Side-chain substitutions in a minibinder against AdaA

The surface this binder covered on AdaA, a bifunctional transcriptional activator and DNA repair enzyme from Gammaproteobacteria, was mostly helical, with a largely hydrophobic patch next to a run of charged side chains and a short loop. The 80-residue binder lay against it mainly through the second of its three helices. All structures and binding effects described here were computed rather than measured.

Target sequence: MTTNQKFKKLSAGRGYIADNYQVPLSLSGIAKHSNMSPYYFLRAFKDTFGETPNEFLIRLRVEKAKKMLIMENLSVSEICERVGYISLGSFSSLFLKQTGMAPTLYRRKLWALSTEAYCFPSQAIPACYAYHFLGKLAS

Starting binder: PSQARKIRKEGKRNFEEAYKEWKELKASGKASPKELIHAMREVLVAAVTFIDKHRFVMKIEGPLPGDEQEIKNVEAVALM

Co-folded model of the target and the binder:
């Protein structure tokens, strides 16, 4: 299998994750979309993309949750379900671990920032926005 | 690898476009309060997305000179 063919197959698996993050996914199910065995897929995916399929899925779900928290008037429970988590507790803990803030606090700070930028047009977004961007990215 | 850098570069471009659109909308003097708040939320989403992708690239490829400054530059623009 050529390097180009391998990359296309791995990208098909990655695309499957991106298209189906809202539901439970298994390594074997994802690997099937790359026409690879699960063990080979796991190693090849990590070597190619720099993260495991599960790490990519988590990162994608958190990214989608952030966007919904900022842009949508959905409850945290509804967002949890839409990004593929059954347990609100598990979602909230993972979100806190990944971002440094609970989902409700994250939304409040970002909504406050957007309102303050409107109300005080000569001022930059307040310093609490910097706290979000610098969150707990380092362990 | 180069795919992660491509995604990061696209994210930076998306942030710059969102910020430009917000600036133009604000400067027009014609936007409603809701339109300005919505446009700023688009800027915040784009900023968060870029910073997350940039930190991911730093994690997998190691930091390069100027990487931390680029994050600070996006934060400074969003804070202005």
């Amino acid at each position: 299998m050529t390097t180009n063919q391998k990359f296309k197959k791995l990208s098909a698996g990655r695309g499957y994750i991106a298209d189906n993050y809202q539901v439970p996914l298994s390594l074997s199910g994802i690997a099937k979309h790359s026409n690879m065995s699960p063990y080979y897929f796991l190693r090849a995916f990590k070597d190619t993309f720099g993260e495991t399929p599960n790490e990519f899925l988590i990162r994608l779900r958190v990214e989608k949750a952030k966007k919904m928290l900022i842009m949508e008037n959905l409850s945290v429970s509804e967002i949890c379900e839409r990004v593929g988590y059954i347990s609100l507790g598990s979602f909230s803990s993972l979100f806190l671990k990944q971002t440094g803030m609970a989902p409700t606090l994250y939304r409040r700070k970002l909504w406050a920032l957007s309102t303050e930028a409107y109300c005080f047009p000569s001022q930059a977004i307040p310093a609490c926005y910097a706290y979000h961007f610098l969150g707990k990215l380092a362990s | 690898p180069s795919q992660a850098r491509k995604i990061r570069k696209e994210g930076k471009r998306n942030f710059e476009e969102a910020y430009k659109e917000w600036k133009e909308l604000k400067a027009s003097g014609k936007a409603s309060p809701k339109e300005l708040i919505h446009a700023m939320r688009e800027v915040l989403v784009a900023a968060v997305t870029f910073i997350d992708k940039h930190r991911f690239v730093m994690k997998i490829e190691g930091p390069l000179p100027g990487d931390e400054q680029e994050i600070k530059n996006v934060e400074a623009v969003a804070l202005m």

Each variant was compared with its parent, the best design up to that point. Residues belong to the binder unless marked as the target's.

The first variant changed alanine 78 to methionine and leucine 79 to lysine in helix 3. Ala78 had no steady contact, and Leu79 only brushed target residues between Gln123 and Ala130. Following these substitutions, the predicted complex was more stable, and both were carried forward. Each new side chain grazed target Leu113, while the binder shifted and Lys26 left target Pro121. The gain may have come from that repositioning.

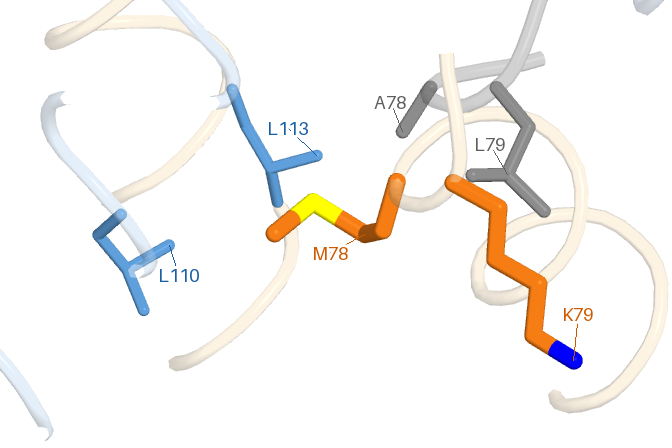
Leucine 79 to lysine and alanine 78 to methionine near target Leu110 and Leu113, with old side chains gray (overlaid on the new pose), new ones orange and target residues blue. Each close-up shows one of several predicted models, with close polar atoms joined by dashes; a bond that most other predictions lack is treated as absent in the text.

Lysine 9 to alanine, in helix 1, came with methionine 80 to glutamate at the C-terminus. Lys9 had no lasting contact, and Met80 grazed target Leu113. The pair was predicted to impair binding severely. The binder moved and neither new residue engaged the target, which left so large a loss unexplained.

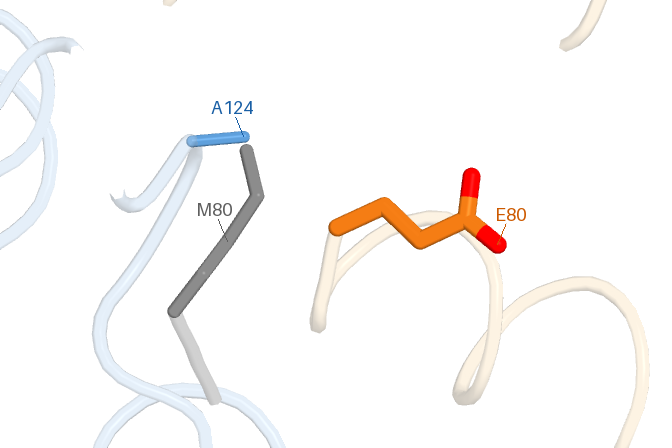
Methionine 80 to glutamate near target Ala124, with the parent overlaid on the new pose.

Leucine 64 to aspartate, in a loop, and valine 77 to isoleucine, in helix 3, replaced two residues outside the interface. Carrying both, the design was expected to be a weaker binder than the parent. The new residues also stayed off the target, so any effect was presumably indirect.

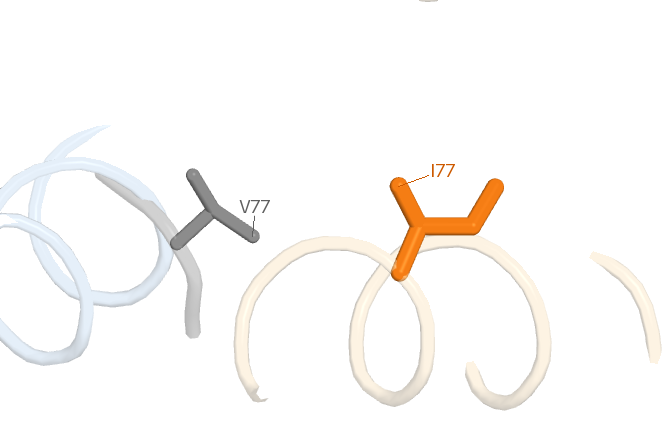
Valine 77 to isoleucine, with the parent overlaid on the new pose and no target residue close enough to draw.

Isoleucine 37 to methionine was paired with valine 77 to leucine. Ile37, in helix 2, rested on target Thr115 and Tyr118. Once these were introduced, predicted binding weakened. Met37 lay against target Ser114 instead, and Leu77 made no steady contact. Methionine may have fitted less well than a branched residue, though replacing Val77 could also have been responsible.

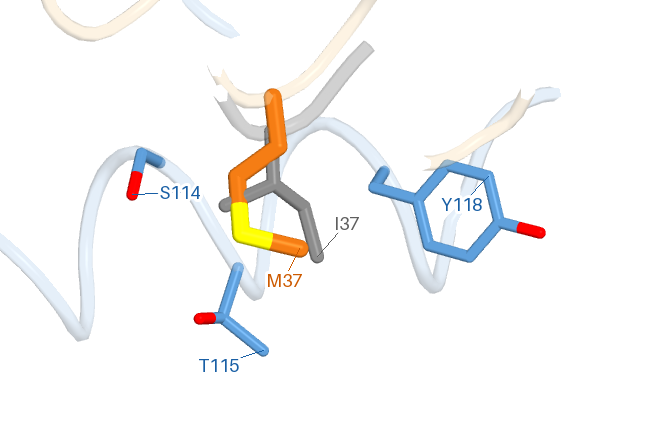
Isoleucine 37 to methionine beside target Ser114, Thr115 and Tyr118.

Glutamate 42 to lysine, at a helix 2 position touching target Met71, was combined with methionine 80 to glutamate. The modelled complex was less stable afterwards. Lys42 still touched target Met71, Glu80 lost the light contact with target Leu113, and the shifted binder picked up contacts elsewhere. Added positive charge near target Lys67 may have been unfavorable, but the contacts gave no clear cause.

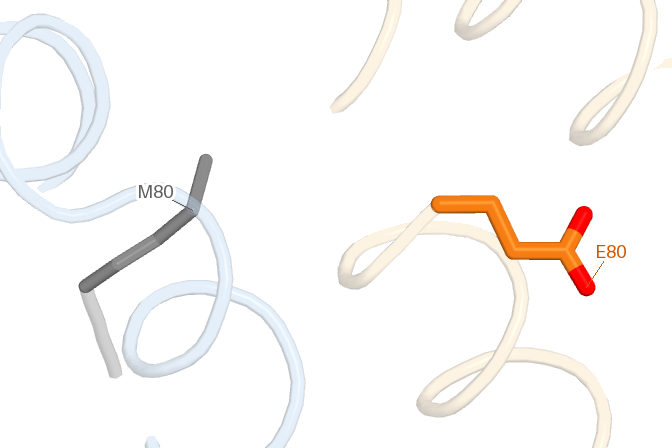
Methionine 80 to glutamate, with the parent overlaid on the new pose and no target residue in range.

Arginine 41 to glutamate and glutamate 42 to lysine reversed two neighboring charges. Arg41 lay across target Ile70, Met71 and Trp111 and hydrogen-bonded to target Ser114, while Glu42 touched the same methionine. The reversal was predicted to do great harm to binding. The variant could not be placed reliably on the target, perhaps because glutamate lacked arginine's reach and hydrogen-bond donors.

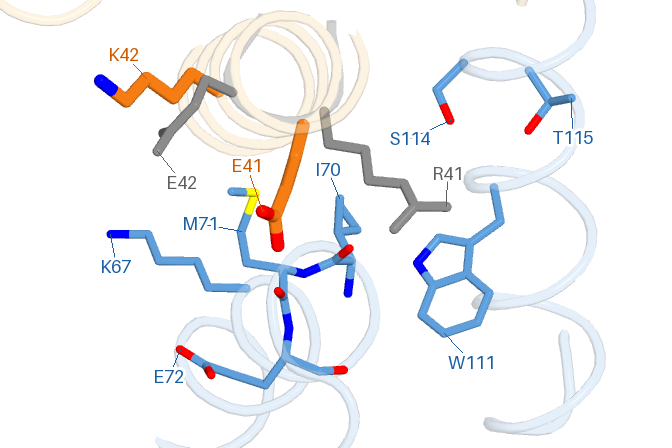
Arginine 41 to glutamate and glutamate 42 to lysine, laid onto the parent's pose near target Ile70, Met71, Trp111 and Ser114.

Phenylalanine 15 to aspartate accompanied leucine 44 to histidine. Phe15, in helix 1, was off the interface, while Leu44, in helix 2, nestled against target Leu110, Leu113 and Ser114. With these substitutions, the design was computed to be a far weaker binder than the parent. His44 kept those neighbors and hydrogen-bonded to target Ser114, but Arg41 lost its own bond there. A polar ring may have suited the leucines poorly, or Asp15 may have disturbed the binder's fold.

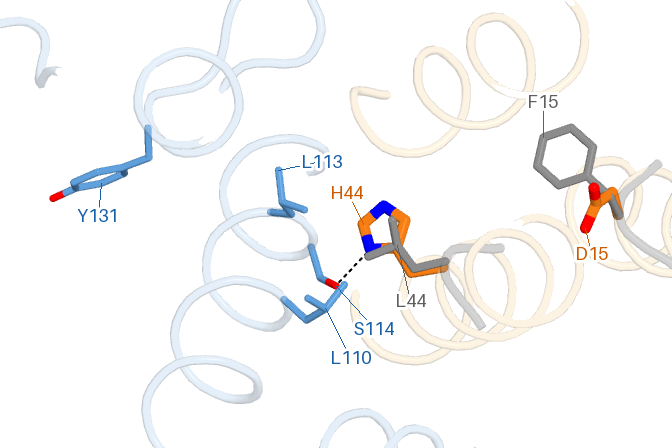
Leucine 44 to histidine and phenylalanine 15 to aspartate, with target Leu110, Leu113, Ser114 and Tyr131.

Lysine 12 to tryptophan was tried with aspartate 52 to tyrosine. Lys12, in helix 1, had no steady partner, whereas Asp52, in helix 2, formed a salt bridge with target Lys66. Once both were in, the design became a much weaker binder in the prediction, with no dependable binding position. Tyrosine could not supply the negative charge, a plausible cause, though the tryptophan may have contributed.

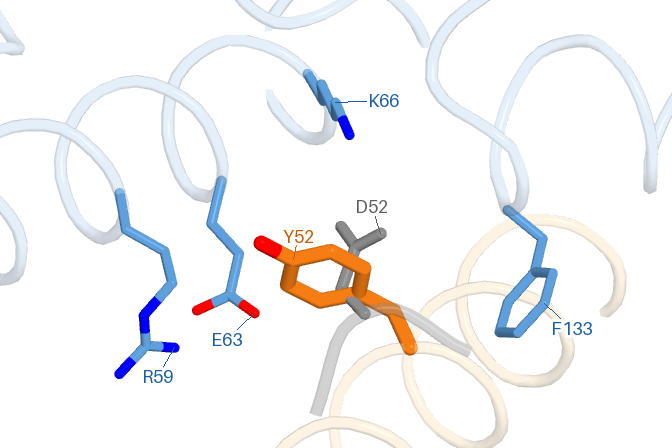
Aspartate 52 to tyrosine among target Arg59, Glu63, Lys66 and Phe133.

Phenylalanine 56 to arginine came with methionine 80 to glutamate. Phe56, late in helix 2, leaned on target Glu51 and Arg59. Following the changes, the computed complex was far less stable. Arg56 gained a salt bridge to target Glu51 and a hydrogen bond to the backbone of target Phe49, but it sat close to the positive target Arg59, and Ile60 came off target Gly50. Repulsion and lost packing may have outweighed the new bonds.

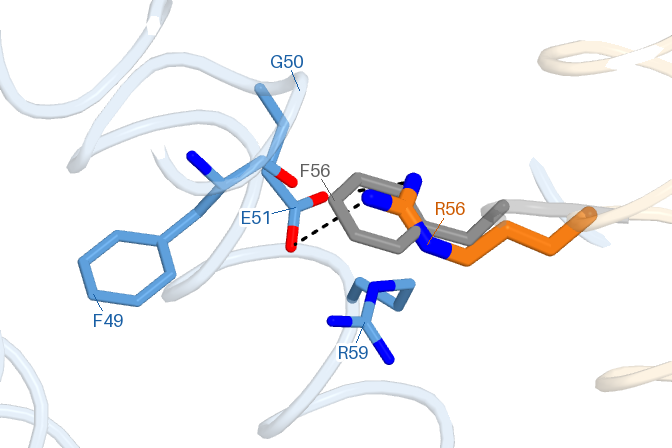
Phenylalanine 56 to arginine beside target Phe49, Gly50, Glu51 and Arg59.

Arginine 41 to methionine, on its own, replaced the residue spanning the hydrophobic patch and target Ser114. It was predicted to impair binding. Met41 still covered target Ile70, Met71 and Trp111 but made no hydrogen bond, suggesting that arginine's polar tip mattered beyond the packing of its stem.

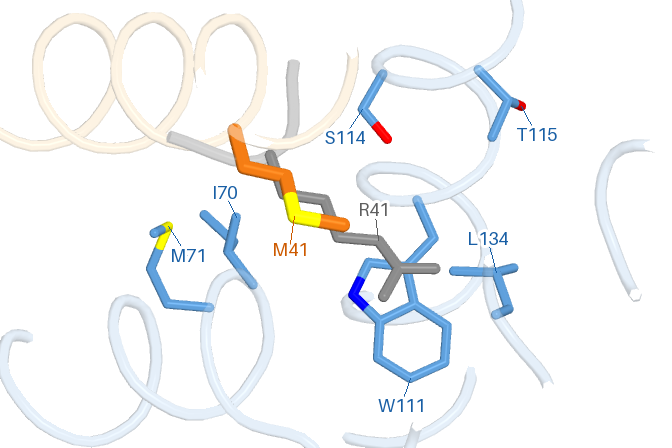
Arginine 41 to methionine against target Ile70, Met71, Trp111 and Ser114.

Aspartate 52 to glutamate and isoleucine 60 to leucine altered the helix 2 partners of target Lys66 and Gly50, respectively. Carrying them, the design was expected to bind far more weakly than the parent. Glu52 kept the salt bridge, but the binder shifted and Leu60 only skimmed target Phe49 and Gly50. Length and branching apparently mattered at one or both positions, even with charge preserved.

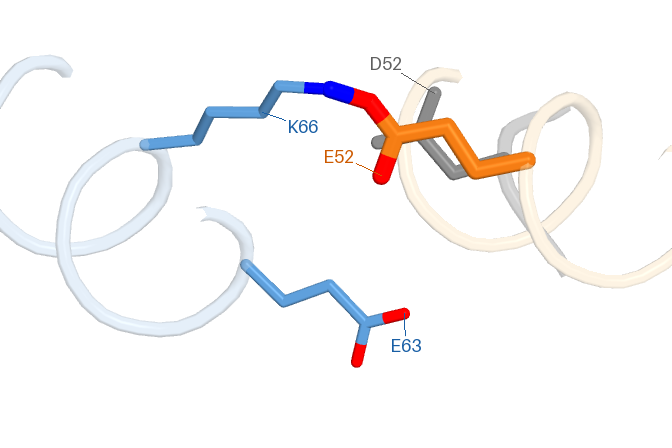
Aspartate 52 to glutamate near target Glu63 and Lys66.

Lysine 23 to threonine, off the interface in helix 1, was joined by isoleucine 37 to valine, at the contact with target Thr115 and Tyr118. With both introduced, predicted binding became neither tighter nor weaker, and the parent was retained. Val37 touched that patch only lightly, while Tyr19 reached target Ala130 and Asn73 reached target Phe133, possibly compensating.

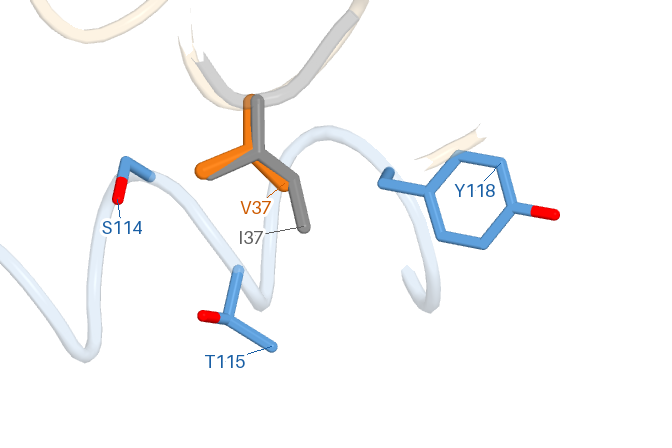
Isoleucine 37 to valine beside target Ser114, Thr115 and Tyr118.

Methionine 40 to lysine changed a helix 2 residue resting on target Ser114. Following this substitution, the predicted complex was more stable, and the variant became the parent. Lys40 kept the contact and added a hydrogen bond to the backbone of target Leu113, although Leu36 left target Tyr118. Lysine likely helped by offering a similarly long chain tipped with a donor for the backbone carbonyl.

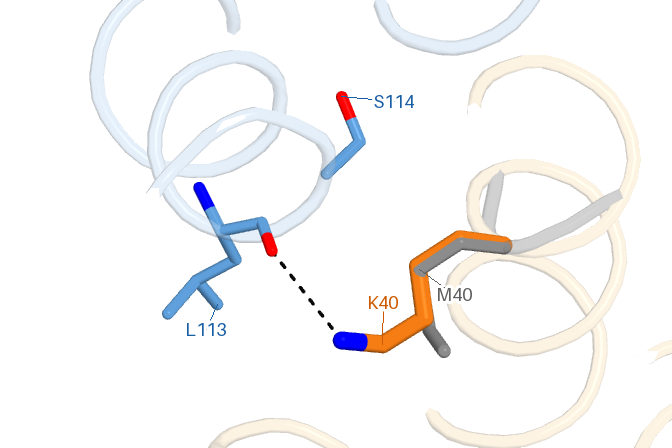
Methionine 40 to lysine at target Leu113 and Ser114, with the earlier binder overlaid on the new pose.

Isoleucine 7 to aspartate was combined with lysine 53 to arginine. Ile7, in helix 1, had no steady contact, and Lys53, in helix 2, formed a salt bridge with target Glu63. The pair was predicted to improve binding and was carried forward. Arg53 kept the bridge, and Asp7 formed another with target Arg14. Gln3 also settled against target Arg14 and Phe49, and Thr49 against target Glu63. Recruiting helix 1 was a plausible reason, though neither substitution was tested alone.

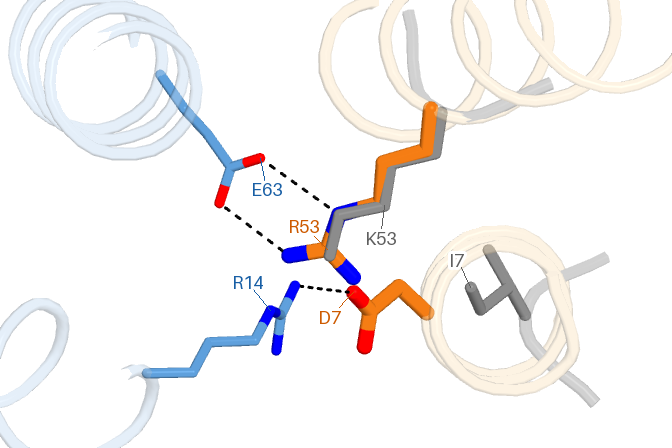
Lysine 53 to arginine and isoleucine 7 to aspartate, with target Glu63 and Arg14.

Arginine 53 to serine and phenylalanine 56 to aspartate replaced the partner of target Glu63 and the ring on target Glu51 and Arg59. Carrying these, the design was modelled as a much weaker binder than the parent. Asp56 paired with target Arg59, but Ser53 made no steady contact, and Thr49 and Ile60 lost theirs. The new salt bridge apparently could not repay those losses.

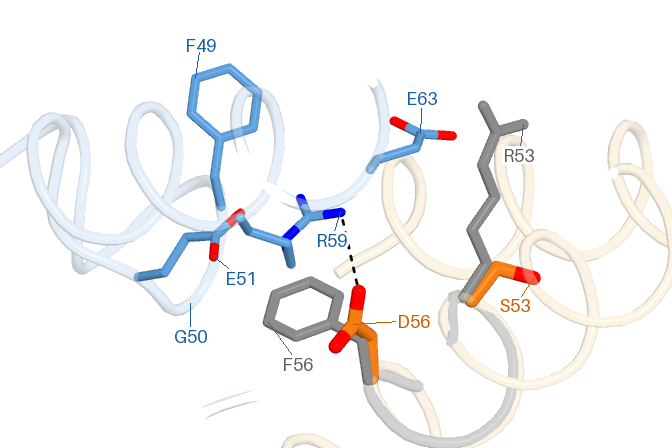
Phenylalanine 56 to aspartate and arginine 53 to serine near target Glu51, Arg59 and Glu63.

Phenylalanine 56 to histidine changed the same ring, alongside methionine 80 to glutamate, where Met80 now grazed target Ala117. Once they were introduced, predicted affinity stayed about level, and neither was kept. His56 preserved the packing and hydrogen-bonded to target Arg59, suggesting that a flat, largely neutral ring suited this site. Glu80 still grazed target Ala117, and its apparent tolerance here cautioned against blaming it for earlier losses.

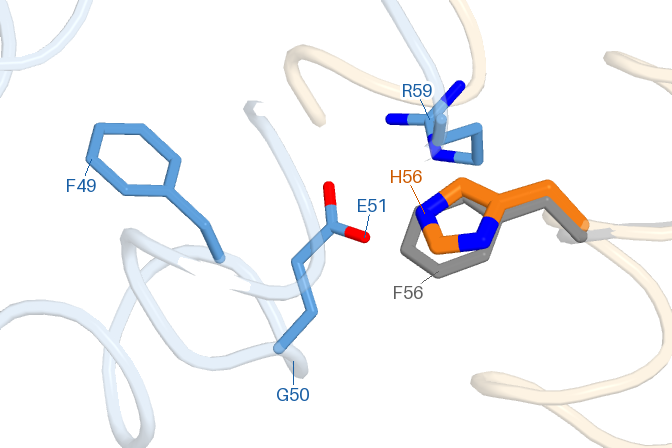
Phenylalanine 56 to histidine beside target Phe49, Gly50, Glu51 and Arg59.

Leucine 36 to glutamine and glutamate 42 to glutamine both lay in helix 2, where Leu36 no longer had a steady contact and Glu42 touched target Met71. The modelled complex was about equally stable afterwards, so the parent stayed. Gln42 kept its contact, and Gln36 and Ile37 reached target Tyr118, but losses included the backbone hydrogen bond from Lys40. These changes may have cancelled out.

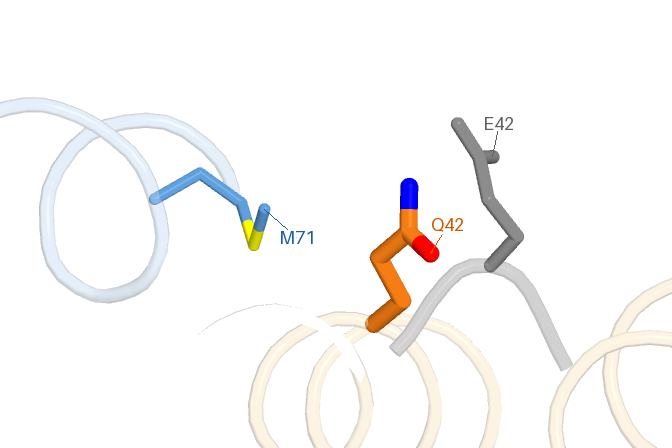
Glutamate 42 to glutamine against target Met71.

Proline 33 to alanine changed a residue at the start of helix 2 that by then had no steady target contact. It made essentially no difference to predicted binding and was not kept. Ala33 stayed clear of the target too, which likely explained the result.

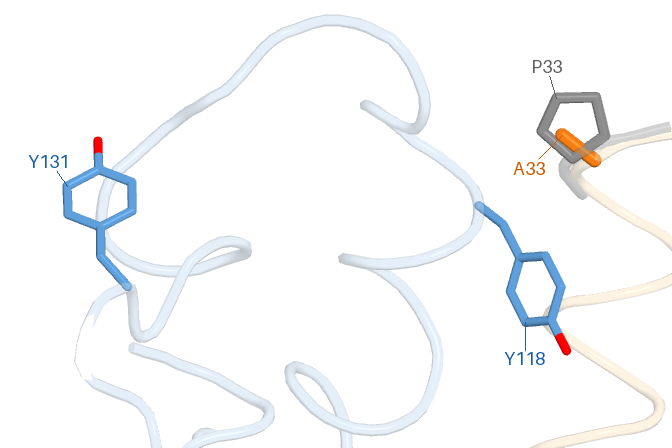
Proline 33 to alanine, with target Tyr118 and Tyr131.

The best design overall carried Asp7, Lys40, Arg53, Met78 and Lys79. It was predicted to bind far better than the start, with a confidently modelled interface.

Final binder: PSQARKDRKEGKRNFEEAYKEWKELKASGKASPKELIHAKREVLVAAVTFIDRHRFVMKIEGPLPGDEQEIKNVEAVMKM

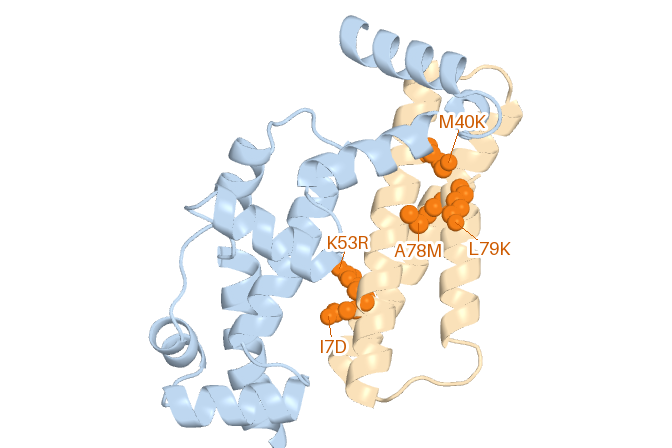
The whole final complex, with the target pale blue, the binder pale orange and side chains that differ from the start as orange spheres.

The predictions favored an interface carried by helix 2. At the hydrophobic patch, that meant a branched residue at 37, nonpolar Leu44 and Val45, and long hydrogen-bond donors at 40 and 41 for the target's Leu113 backbone and Ser114. Further along, they favored Asp52 opposite target Lys66, Arg53 opposite target Glu63, a ring at 56 and Ile60 against target Gly50, with Asp7 on helix 1 meeting target Arg14. Most of these preferences were inferred from paired substitutions, and Val45 was never varied. With that caution, the predictions argued against replacing Arg41, putting a polar ring at 44 or a charge at 56, and reshaping 52 and 60 together, even conservatively.